# Antibody Fv variants against a Bacillales anti-sigma factor antagonist

Target, an anti-sigma factor antagonist from Bacillales: MNIQVEEIGGVTIIPLEGRLDGNNAGVAEGVFLGLFAEGKGTFVFDFSELQYISSAGLRVVLVAAKKLRASKGRMICANLAEQVYDVFEMSGFTSILEIAGTKEEALAKLQAGA

Starting Fv, with heavy chain (HC) and light chain (LC) each numbered sequentially: VH: QVQLQESGPGLVKPSETLSLTCTVSGFSVSILALHWVRQAPGKGLEWLGVILSLEETYYNTPFTSRLTISVDTSKNQFSLKLSSVTAADTAVYYCARYYSRYFEHWGQGTLVTVSS VL: EIVLTQSPDFQSVTPKEKVTITCRASQSVSSYLHWYQQKPDQSPKLLIKHASTLESGIPSRFSGSGSGTDFTLTINSLEAEDAATYYCQQTVYVLGTFGQGTKLEIK

A model of the two together, with the target as the first chain:
Amino acid sequence: MNIQVEEIGGVTIIPLEGRLDGNNAGVAEGVFLGLFAEGKGTFVFDFSELQYISSAGLRVVLVAAKKLRASKGRMICANLAEQVYDVFEMSGFTSILEIAGTKEEALAKLQAGA
Amino acid sequence: QVQLQESGPGLVKPSETLSLTCTVSGFSVSILALHWVRQAPGKGLEWLGVILSLEETYYNTPFTSRLTISVDTSKNQFSLKLSSVTAADTAVYYCARYYSRYFEHWGQGTLVTVSS
Amino acid sequence: EIVLTQSPDFQSVTPKEKVTITCRASQSVSSYLHWYQQKPDQSPKLLIKHASTLESGIPSRFSGSGSGTDFTLTINSLEAEDAATYYCQQTVYVLGTFGQGTKLEIK
């Protein structure tokens, strides 16, 4: 998985694509942790190209949510495909994560809350 | 069809640990989020805590030092332990399945009395 | 912390009348507000989800409305079996805060 990070108006965007599973969860986690260590505190995880997420992938998202909560940062998950959204609902992650329909909606929410 | 059934001892002595299980049928506990709620006699509903997938737990603030919620996937069961109980912990205890931000399925509830 | 305040705490009601119960949140909960009915010695039963969506199998005399901070549960043409305690719940945060309850009794 090759992750092309974007920066828009103080918001760090991590695009995810294909499958987020045990084969690539470590790469995605490493990208987030590196950006977090640089002092980034406001994130959008962009799921527009992601078709599948496993428990290993959910753990990456959970690690990010917990670290940002502890540091008073923020994250929004955007563009979830229906089958990925269903996994988030069944897992209970919709109760602890901010979710937006689109990346543009997520950016608007993050800028309005600043 | 998801069914939830609470079970455990009906009487617990003060200072001891209240221990309950919630047996799930119709769904695997490995993919469910489950909440525990209680209701003291004549009182309203009190949320205790939740266990999400990956065993991530969140507890209501008054219970953070006394409450443990866990899962046993081999028995398809959730568990609740509340330590150092007093008469104030006397209540009907419910497990409830969380889906789409509401409690769709509730167990029948089990009364636990804390008395010497 | 989000506090939910229901009104009234108690109401004595007559069959076939319209009954209105309110729930006010201390801060916005968007549409993540749900209503439950609880009869004596029973577990709570979901009536209305997401402020206004009637749960399957619930009679159409029940309806919900509102968003943000002010929410209403309405029972049109009350029936005797509707004597129960009603709770609102918010789920914006994982804490799942409940209102204090509204008890309806038949006159």
């Amino acid at each position: 998985m090759n992750i092309q990070v974007e920066e828009i108006g103080g918001v760090t965007i991590i695009p995810l694509e294909g499958r987020l599973d045990g084969n690539n969860a470590g790469v995605a986690e490493g990208v987030f942790l590196g950006l977090f260590a640089e002092g980034k505190g406001t994130f959008v995880f962009d799921f527009s190209e992601l078709q599948y997420i496993s428990s290993a992938g959910l753990r990456v998202v959970l690690v990010a949510a917990k670290k940002l909560r502890a540091s008073k940062g923020r994250m929004i998950c955007a563009n979830l495909a229906e089958q990925v959204y269903d996994v988030f609902e069944m897992s209970g992650f919709t109760s602890i994560l901010e979710i937006a329909g689109t990346k543009e909606e997520a950016l608007a929410k993050l800028q309005a809350g600043a | 069809q998801v069914q939830l059934q609470e079970s455990g001892p009906g009487l617990v002595k003060p200072s001891e640990t209240l221990s309950l299980t919630c047996t799930v049928s119709g769904f695997s506990v490995s993919i469910l989020a489950l909440h525990w709620v209680r209701q003291a006699p004549g009182k309203g509903l009190e949320w205790l805590g939740v266990i999400l997938s990956l065993e991530e737990t969140y507890y209501n603030t008054p219970f953070t030092s006394r409450l443990t919620i866990s899962v046993d996937t081999s028995k398809n069961q959730f568990s609740l332990k509340l330590s150092s109980v007093t008469a104030a912990d006397t209540a009907v205890y419910y497990c409830a399945r969380y889906y789409s931000r509401y409690f769709e399925h509730w167990g029948q509830g089990t009364l636990v009395t804390v008395s010497s | 912390e989000i506090v939910l305040t229901q009104s009234p705490d108690f109401q004595s009601v007559t069959p076939k009348e319209k009954v209105t119960i309110t729930c006010r949140a201390s801060q916005s909960v968007s549409s993540y507000l749900h209503w439950y009915q609880q009869k004596p010695d029973q577990s709570p039963k979901l009536l209305i989800k997401h402020a206004s969506t009637l749960e399957s199998g619930i009679p159409s005399r029940f309806s919900g409305s509102g968003s943000g901070t002010d929410f209403t549960l309405t029972i049109n043409s009350l029936e005797a079996e509707d004597a129960a305690t009603y709770y609102c719940q918010q789920t914006v945060y994982v804490l799942g805060t409940f209102g204090q309850g509204t008890k309806l009794e038949i006159k």

All structures and binding effects described here are computed predictions rather than measurements.

## Round 1: HC Y58R / LC V94Y

HC Y58R / LC V94Y vs. the running best, the starting Fv: predicted weaker. HC 58 in CDR-H2 trades an aromatic ring for a positive charge, and LC 94 in CDR-L3 gains bulk. Neither Fv can be placed reliably on the target, so contacts cannot explain the result.

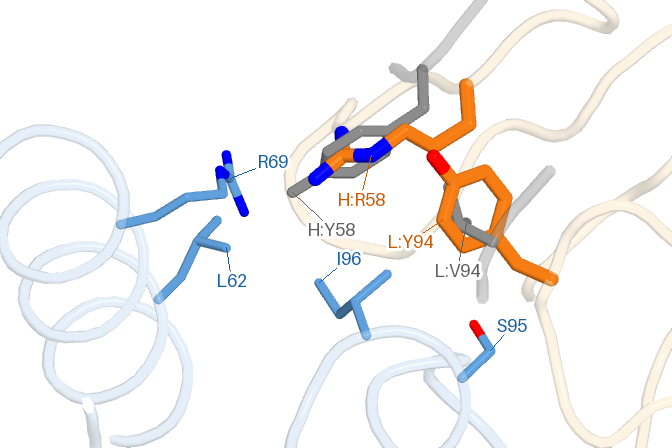
HC Y58R / LC V94Y with target L62, R69, S95 and I96, showing old side chains in gray, new ones in orange and target residues in blue. In every panel, a dashed line is a polar contact in that particular model; a bond that most other predictions lack is treated as absent in the text.

## Round 2: HC S53D/Y99N

Following HC S53D/Y99N, predicted binding is reduced. The pair adds an acid to CDR-H2 and removes a ring from CDR-H3. With the binding mode still uncertain, the loss cannot be traced to either change.

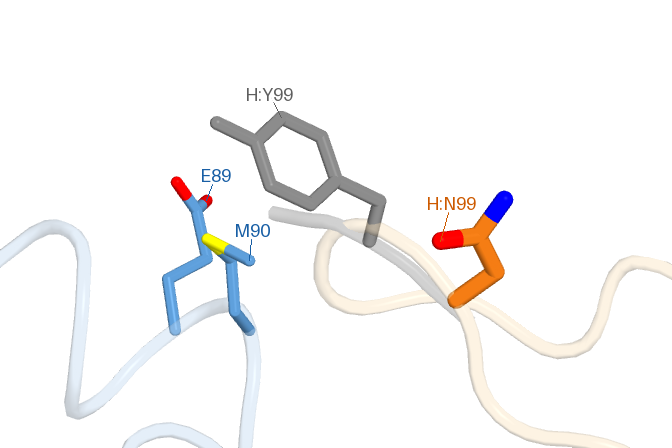
HC Y99N with target E89 and M90.

## Round 3: HC I31Q/L52K

Relative to the running best, HC I31Q/L52K is predicted to bind worse. Aliphatic residues in CDR-H1 and CDR-H2 become polar and charged, respectively. Losing hydrophobic surface may be the cost, but there is no dependable complex to check this against.

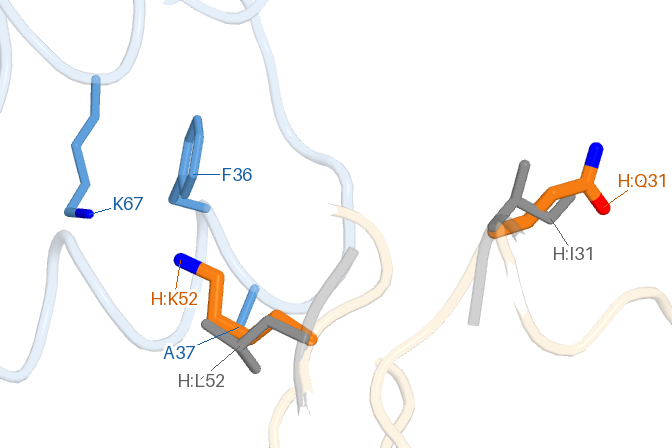
HC I31Q/L52K with target F36, A37 and K67, the old binder overlaid on the new pose.

## Round 4: HC L54D/Y98T

The HC L54D/Y98T variant looks like a worse binder than the running best in the predictions. A CDR-H2 leucine becomes an acid, and a CDR-H3 ring gives way to a small side chain. The pose remains unresolved, as does the cause.

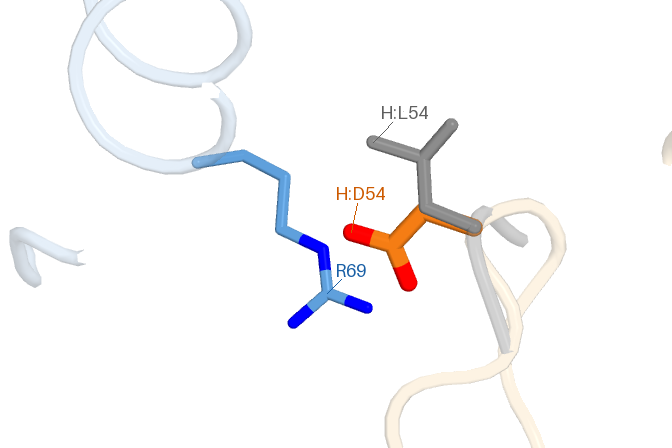
HC L54D with target R69, the old binder overlaid on the new pose.

## Round 5: HC S53Y / LC Y93T

HC S53Y / LC Y93T vs. the running best: computed to be weaker. CDR-H2 gains a tyrosine and CDR-L3 loses one, again without trustworthy contacts to interpret. The starting Fv remains the running best.

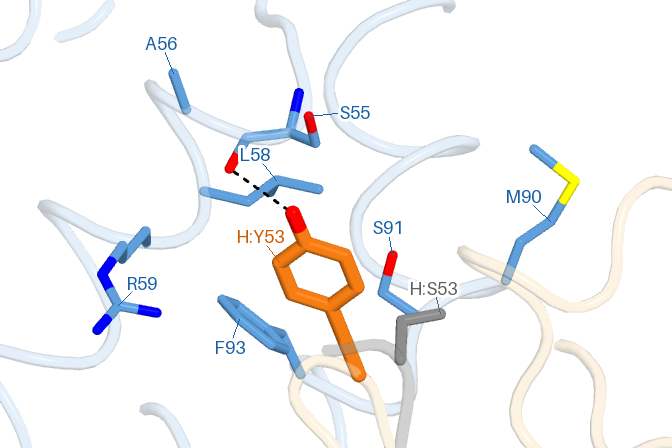
HC S53Y with target S55, A56, L58, R59, M90, S91 and F93.

## Round 6: HC L32Y/E56M

Following HC L32Y/E56M, predicted binding is enhanced. The Fv now adopts a well-defined pose. HC M56 in CDR-H2 lies against target L58, R59, L62 and F93, a largely hydrophobic patch that plausibly suits a flexible, nonpolar side chain. HC Y32 in CDR-H1 only grazes target M90. The broader contact does not prove that methionine drives the gain, since the substitutions arrive together. Both are carried forward.

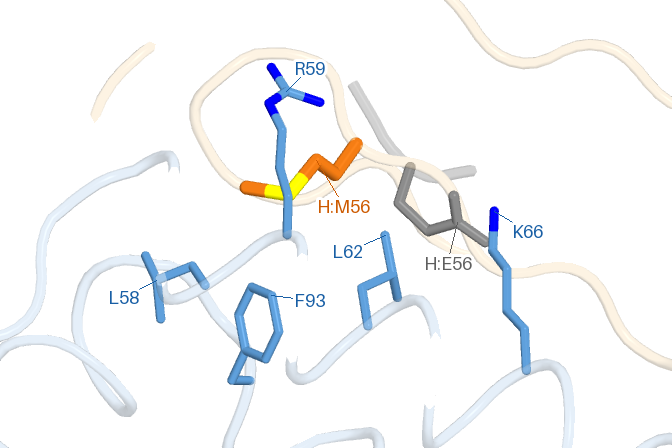
HC E56M with target L58, R59, L62, K66 and F93.

## Round 7: HC T57M/Y58W

Relative to the running best, HC T57M/Y58W is expected to bind about the same. HC 57 hydrogen-bonds to target K66 through its backbone, so the bond survives the side-chain swap. HC W58 keeps the tyrosine's contacts with target K66, R69 and I96 and adds target L62 and A65. The wider coverage brings no evident benefit, and the pair is not kept.

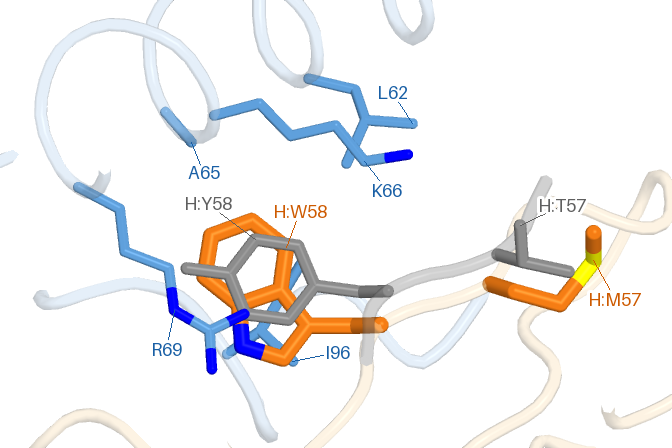
HC T57M/Y58W with target L62, A65, K66, R69 and I96.

## Round 8: HC A33L/L54P

As modelled, the HC A33L/L54P variant looks like a far worse binder than the running best. Beforehand, HC A33 sits just within reach of target S91 and G92, and HC L54 rests on target S55. Afterward, the pose is no longer reliable. Leucine may be too large so near the target backbone, or proline may distort CDR-H2. Both are dropped.

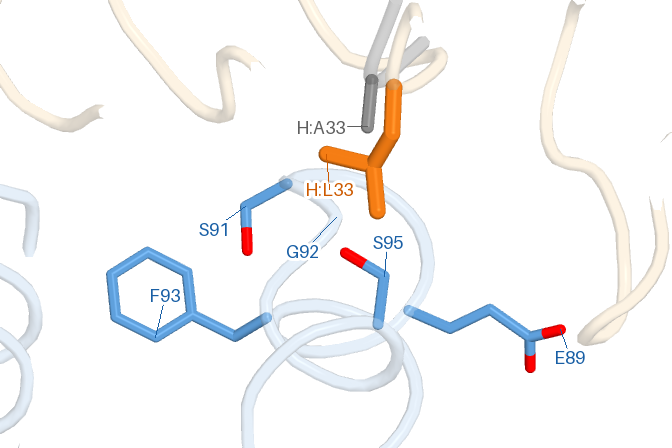
HC A33L with target E89, S91, G92, F93 and S95, the variant overlaid on the earlier design's pose.

## Round 9: HC I31D/Y58W

HC I31D/Y58W vs. the running best: predicted weaker. HC 31 brushes target M90 with either side chain, and HC W58 repeats its round 7 contacts. Hydrogen bonds appear from HC Y98 to target T94 and from HC R101 to target Y85, while HC Y99 loses its packing against target E89. Since the tryptophan is tolerated in round 7, suspicion falls on the aspartate, a charge beside a nonpolar methionine. Neither is kept.

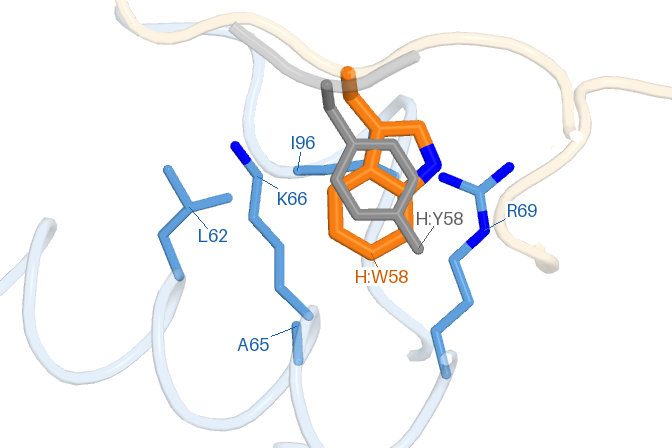
HC Y58W with target L62, A65, K66, R69 and I96.

## Round 10: LC Y32F/Y93N

Following LC Y32F/Y93N, predicted binding is essentially unaltered. LC 32 has no consistent target contact in either form. LC 93 gives up target R74 and E98 for a glancing contact with target S95. The pose shifts, with HC I31 and A33 engaging target M90 as HC L52 and M56 leave target F93. These changes may offset one another, and the running best stands.

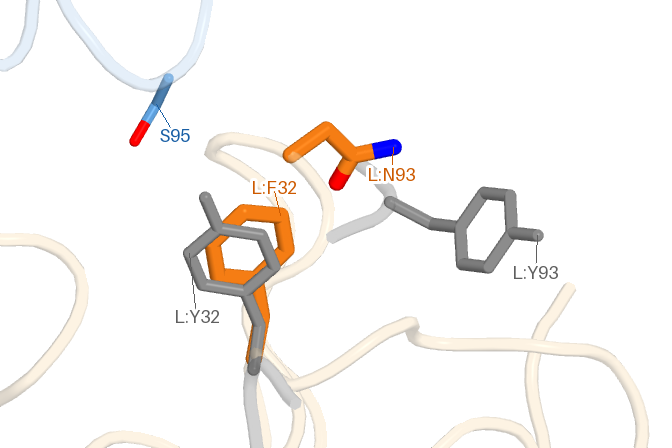
LC Y32F/Y93N with target S95, the old binder overlaid on the new pose.

## Round 11: HC R101V / LC Y93R

Relative to the running best, HC R101V / LC Y93R is predicted to bind about equally well. HC R101 only skims target Y85, T94 and I99, and valine makes no lasting contact. LC R93 loses target E98 but stays against target R74, bringing like charges together. Both positions appear peripheral in this pose. Neither substitution is retained.

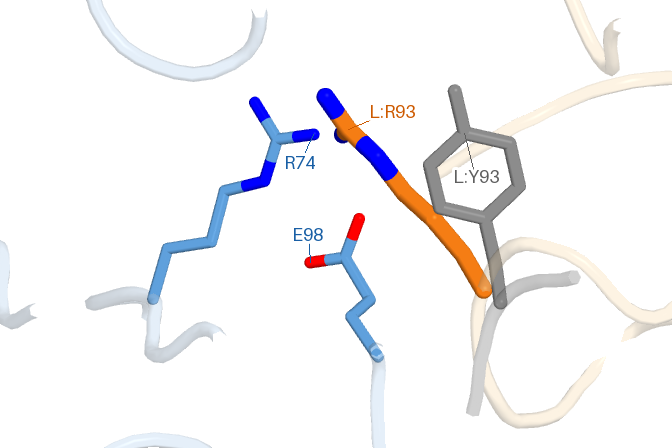
LC Y93R with target R74 and E98.

## Round 12: HC L52I/Y98I

The HC L52I/Y98I variant looks like a much worse binder than the running best in the predictions. HC L52 normally covers target G92, F93 and I96, with HC Y98 against target S95, but the variant has no dependable placement. Beta-branched isoleucine may fit poorly at one site or in this combination. The pair is discarded.

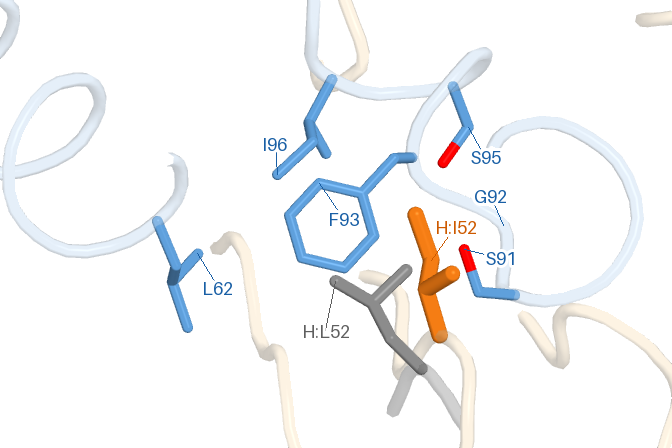
HC L52I with target L62, S91, G92, F93, S95 and I96, the variant overlaid on the earlier design's pose.

## Round 13: HC Y98G / LC V94P

HC Y98G / LC V94P vs. the running best: computed to be far weaker. The original residues meet target S95 and I96, respectively, and without them the pose becomes uncertain. Glycine removes a ring and loosens the backbone, while proline restricts it. As in rounds 4 and 12, replacing HC Y98 accompanies a loss, which suggests that it matters, although it never changes alone. The running best stands.

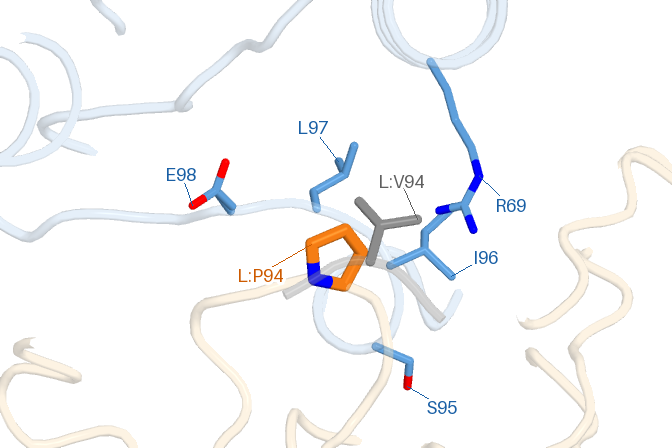
LC V94P with target R69, S95, I96, L97 and E98.

## Round 14: HC H35Q/L52I

Following HC H35Q/L52I, predicted binding is greatly enhanced. HC H35 is in marginal contact with target S95, whereas glutamine has no persistent partner on the target. HC I52 keeps target F93 and I96 but loses target G92. The pose shifts: HC I31 settles against target S55 and M90, and HC A33 forms a main-chain hydrogen bond with target M90, while HC S53 loses its bond to target S91.

Because HC L52I also features in the steep loss of round 12, glutamine is a plausible contributor, perhaps by changing how the loops sit. Its own contacts do not explain the gain. Both substitutions are carried forward.

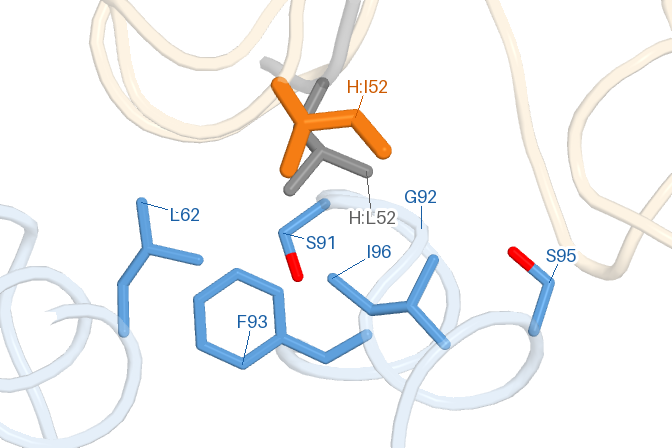
HC L52I with target L62, S91, G92, F93, S95 and I96.

## Round 15: HC I31S/R101S

Relative to the running best, HC I31S/R101S is expected to bind far worse. In the shifted pose, HC I31 nestles against target S55, V87 and M90, while HC R101 lies along target S95 and hydrogen-bonds to the backbone of target T94. Serine is probably too short for either role, and the variant cannot be placed reliably. Replacing HC R101 is tolerated in round 11, but its contacts there are slight. Neither serine is kept.

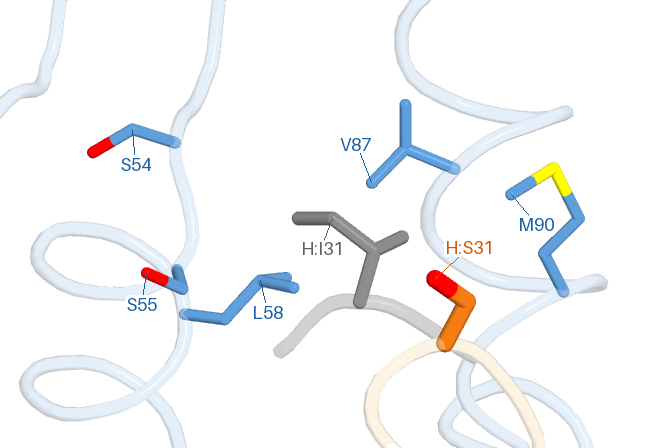
HC I31S with target S54, S55, L58, V87 and M90.

## Round 16: HC I52L/M56E

As modelled, the HC I52L/M56E variant looks like a better binder than the running best. Both positions return to their starting residues. HC L52 keeps target I96 and exchanges target F93 for G92. HC E56 still lies against target L62, but turns methionine's simple contact with target K66 into a salt bridge. HC S53 also regains its main-chain bond to target S91, and HC L54 reaches target L58. Charge pairing and a better-seated CDR-H2 may both help, and both substitutions are carried forward.

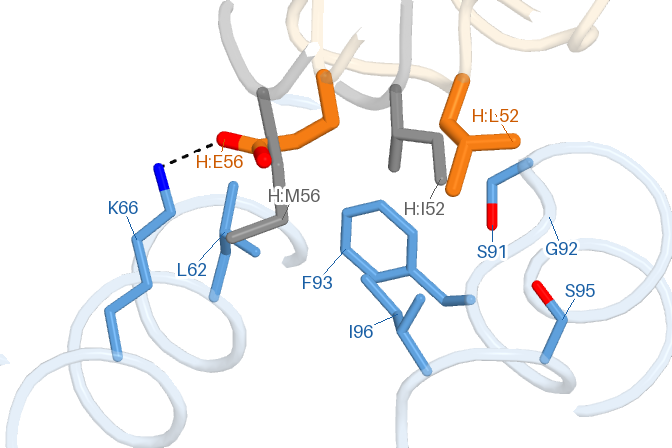
HC I52L/M56E with target L62, K66, S91, G92, F93, S95 and I96.

## Round 17: HC Y32R/L52F

HC Y32R/L52F vs. the running best: predicted far weaker. HC Y32 rests on target M90 and HC L52 on target G92 and I96, whereas the variant lacks a well-defined pose. Arginine may be a poor partner for methionine, and phenylalanine may crowd the close approach to glycine. The pair is dropped.

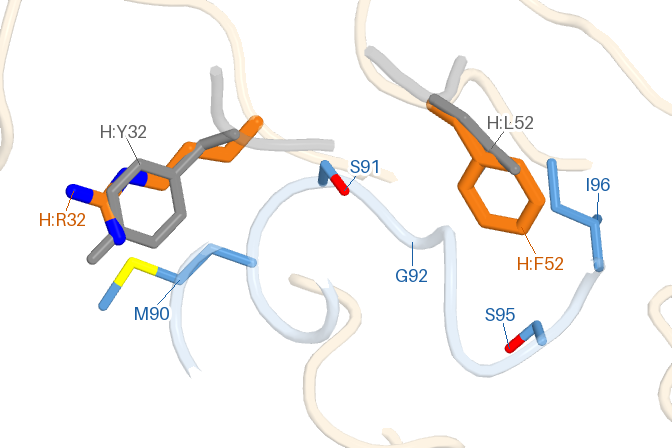
HC Y32R/L52F with target M90, S91, G92, S95 and I96.

## Overall best: HC L32Y/H35Q

The best design is the round 16 variant: VH: QVQLQESGPGLVKPSETLSLTCTVSGFSVSIYALQWVRQAPGKGLEWLGVILSLEETYYNTPFTSRLTISVDTSKNQFSLKLSSVTAADTAVYYCARYYSRYFEHWGQGTLVTVSS VL: EIVLTQSPDFQSVTPKEKVTITCRASQSVSSYLHWYQQKPDQSPKLLIKHASTLESGIPSRFSGSGSGTDFTLTINSLEAEDAATYYCQQTVYVLGTFGQGTKLEIK

It differs from the start only by HC L32Y/H35Q, yet it is predicted to bind far better and has a confidently modelled interface. Neither substitution is tested alone, so their separate contributions are unknown.

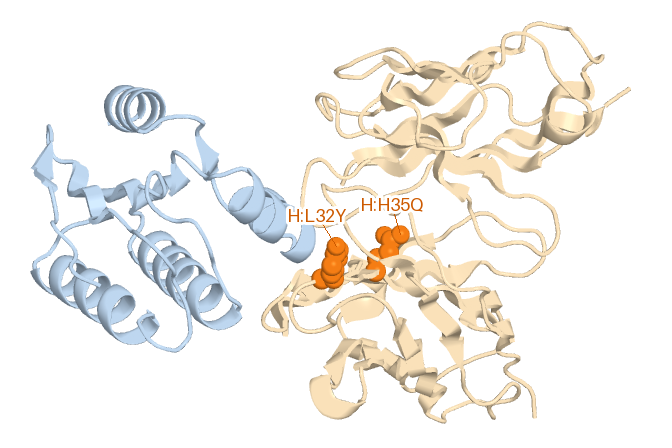
The whole final complex, with the target in pale blue, the binder in pale orange and side chains that differ from the start as orange spheres.

## What the predictions favor

The predictions favor an HC-led interface along target E89 to I96, secured by main-chain hydrogen bonds from HC A33 to target M90, HC S53 to target S91 and HC S100 to target E89. Small side chains at these positions probably allow that close approach.

Hydrophobic and aromatic residues surround target M90: HC I31, Y32 and Y99, the last also hydrogen-bonding to target D86. The ring of HC Y98 covers target E89 and G92, and the long HC R101 side chain reaches the backbone of target T94. In CDR-H2, leucine suits HC 52, against target G92 and I96, and HC 54, against target L58, R59, L62 and F93. In the final pose, an acid at HC 56 pairs with target K66, while glutamine at HC 35 may help indirectly.

Judging from paired substitutions, the changes to avoid are polar residues at HC 31, arginine at HC 32, bulk at HC 33 or 53, charged or aromatic residues at HC 52, aspartate or proline at HC 54, and loss of the rings at HC 98 and 99. Enlarging HC 58 or varying LC 93 brings no predicted gain.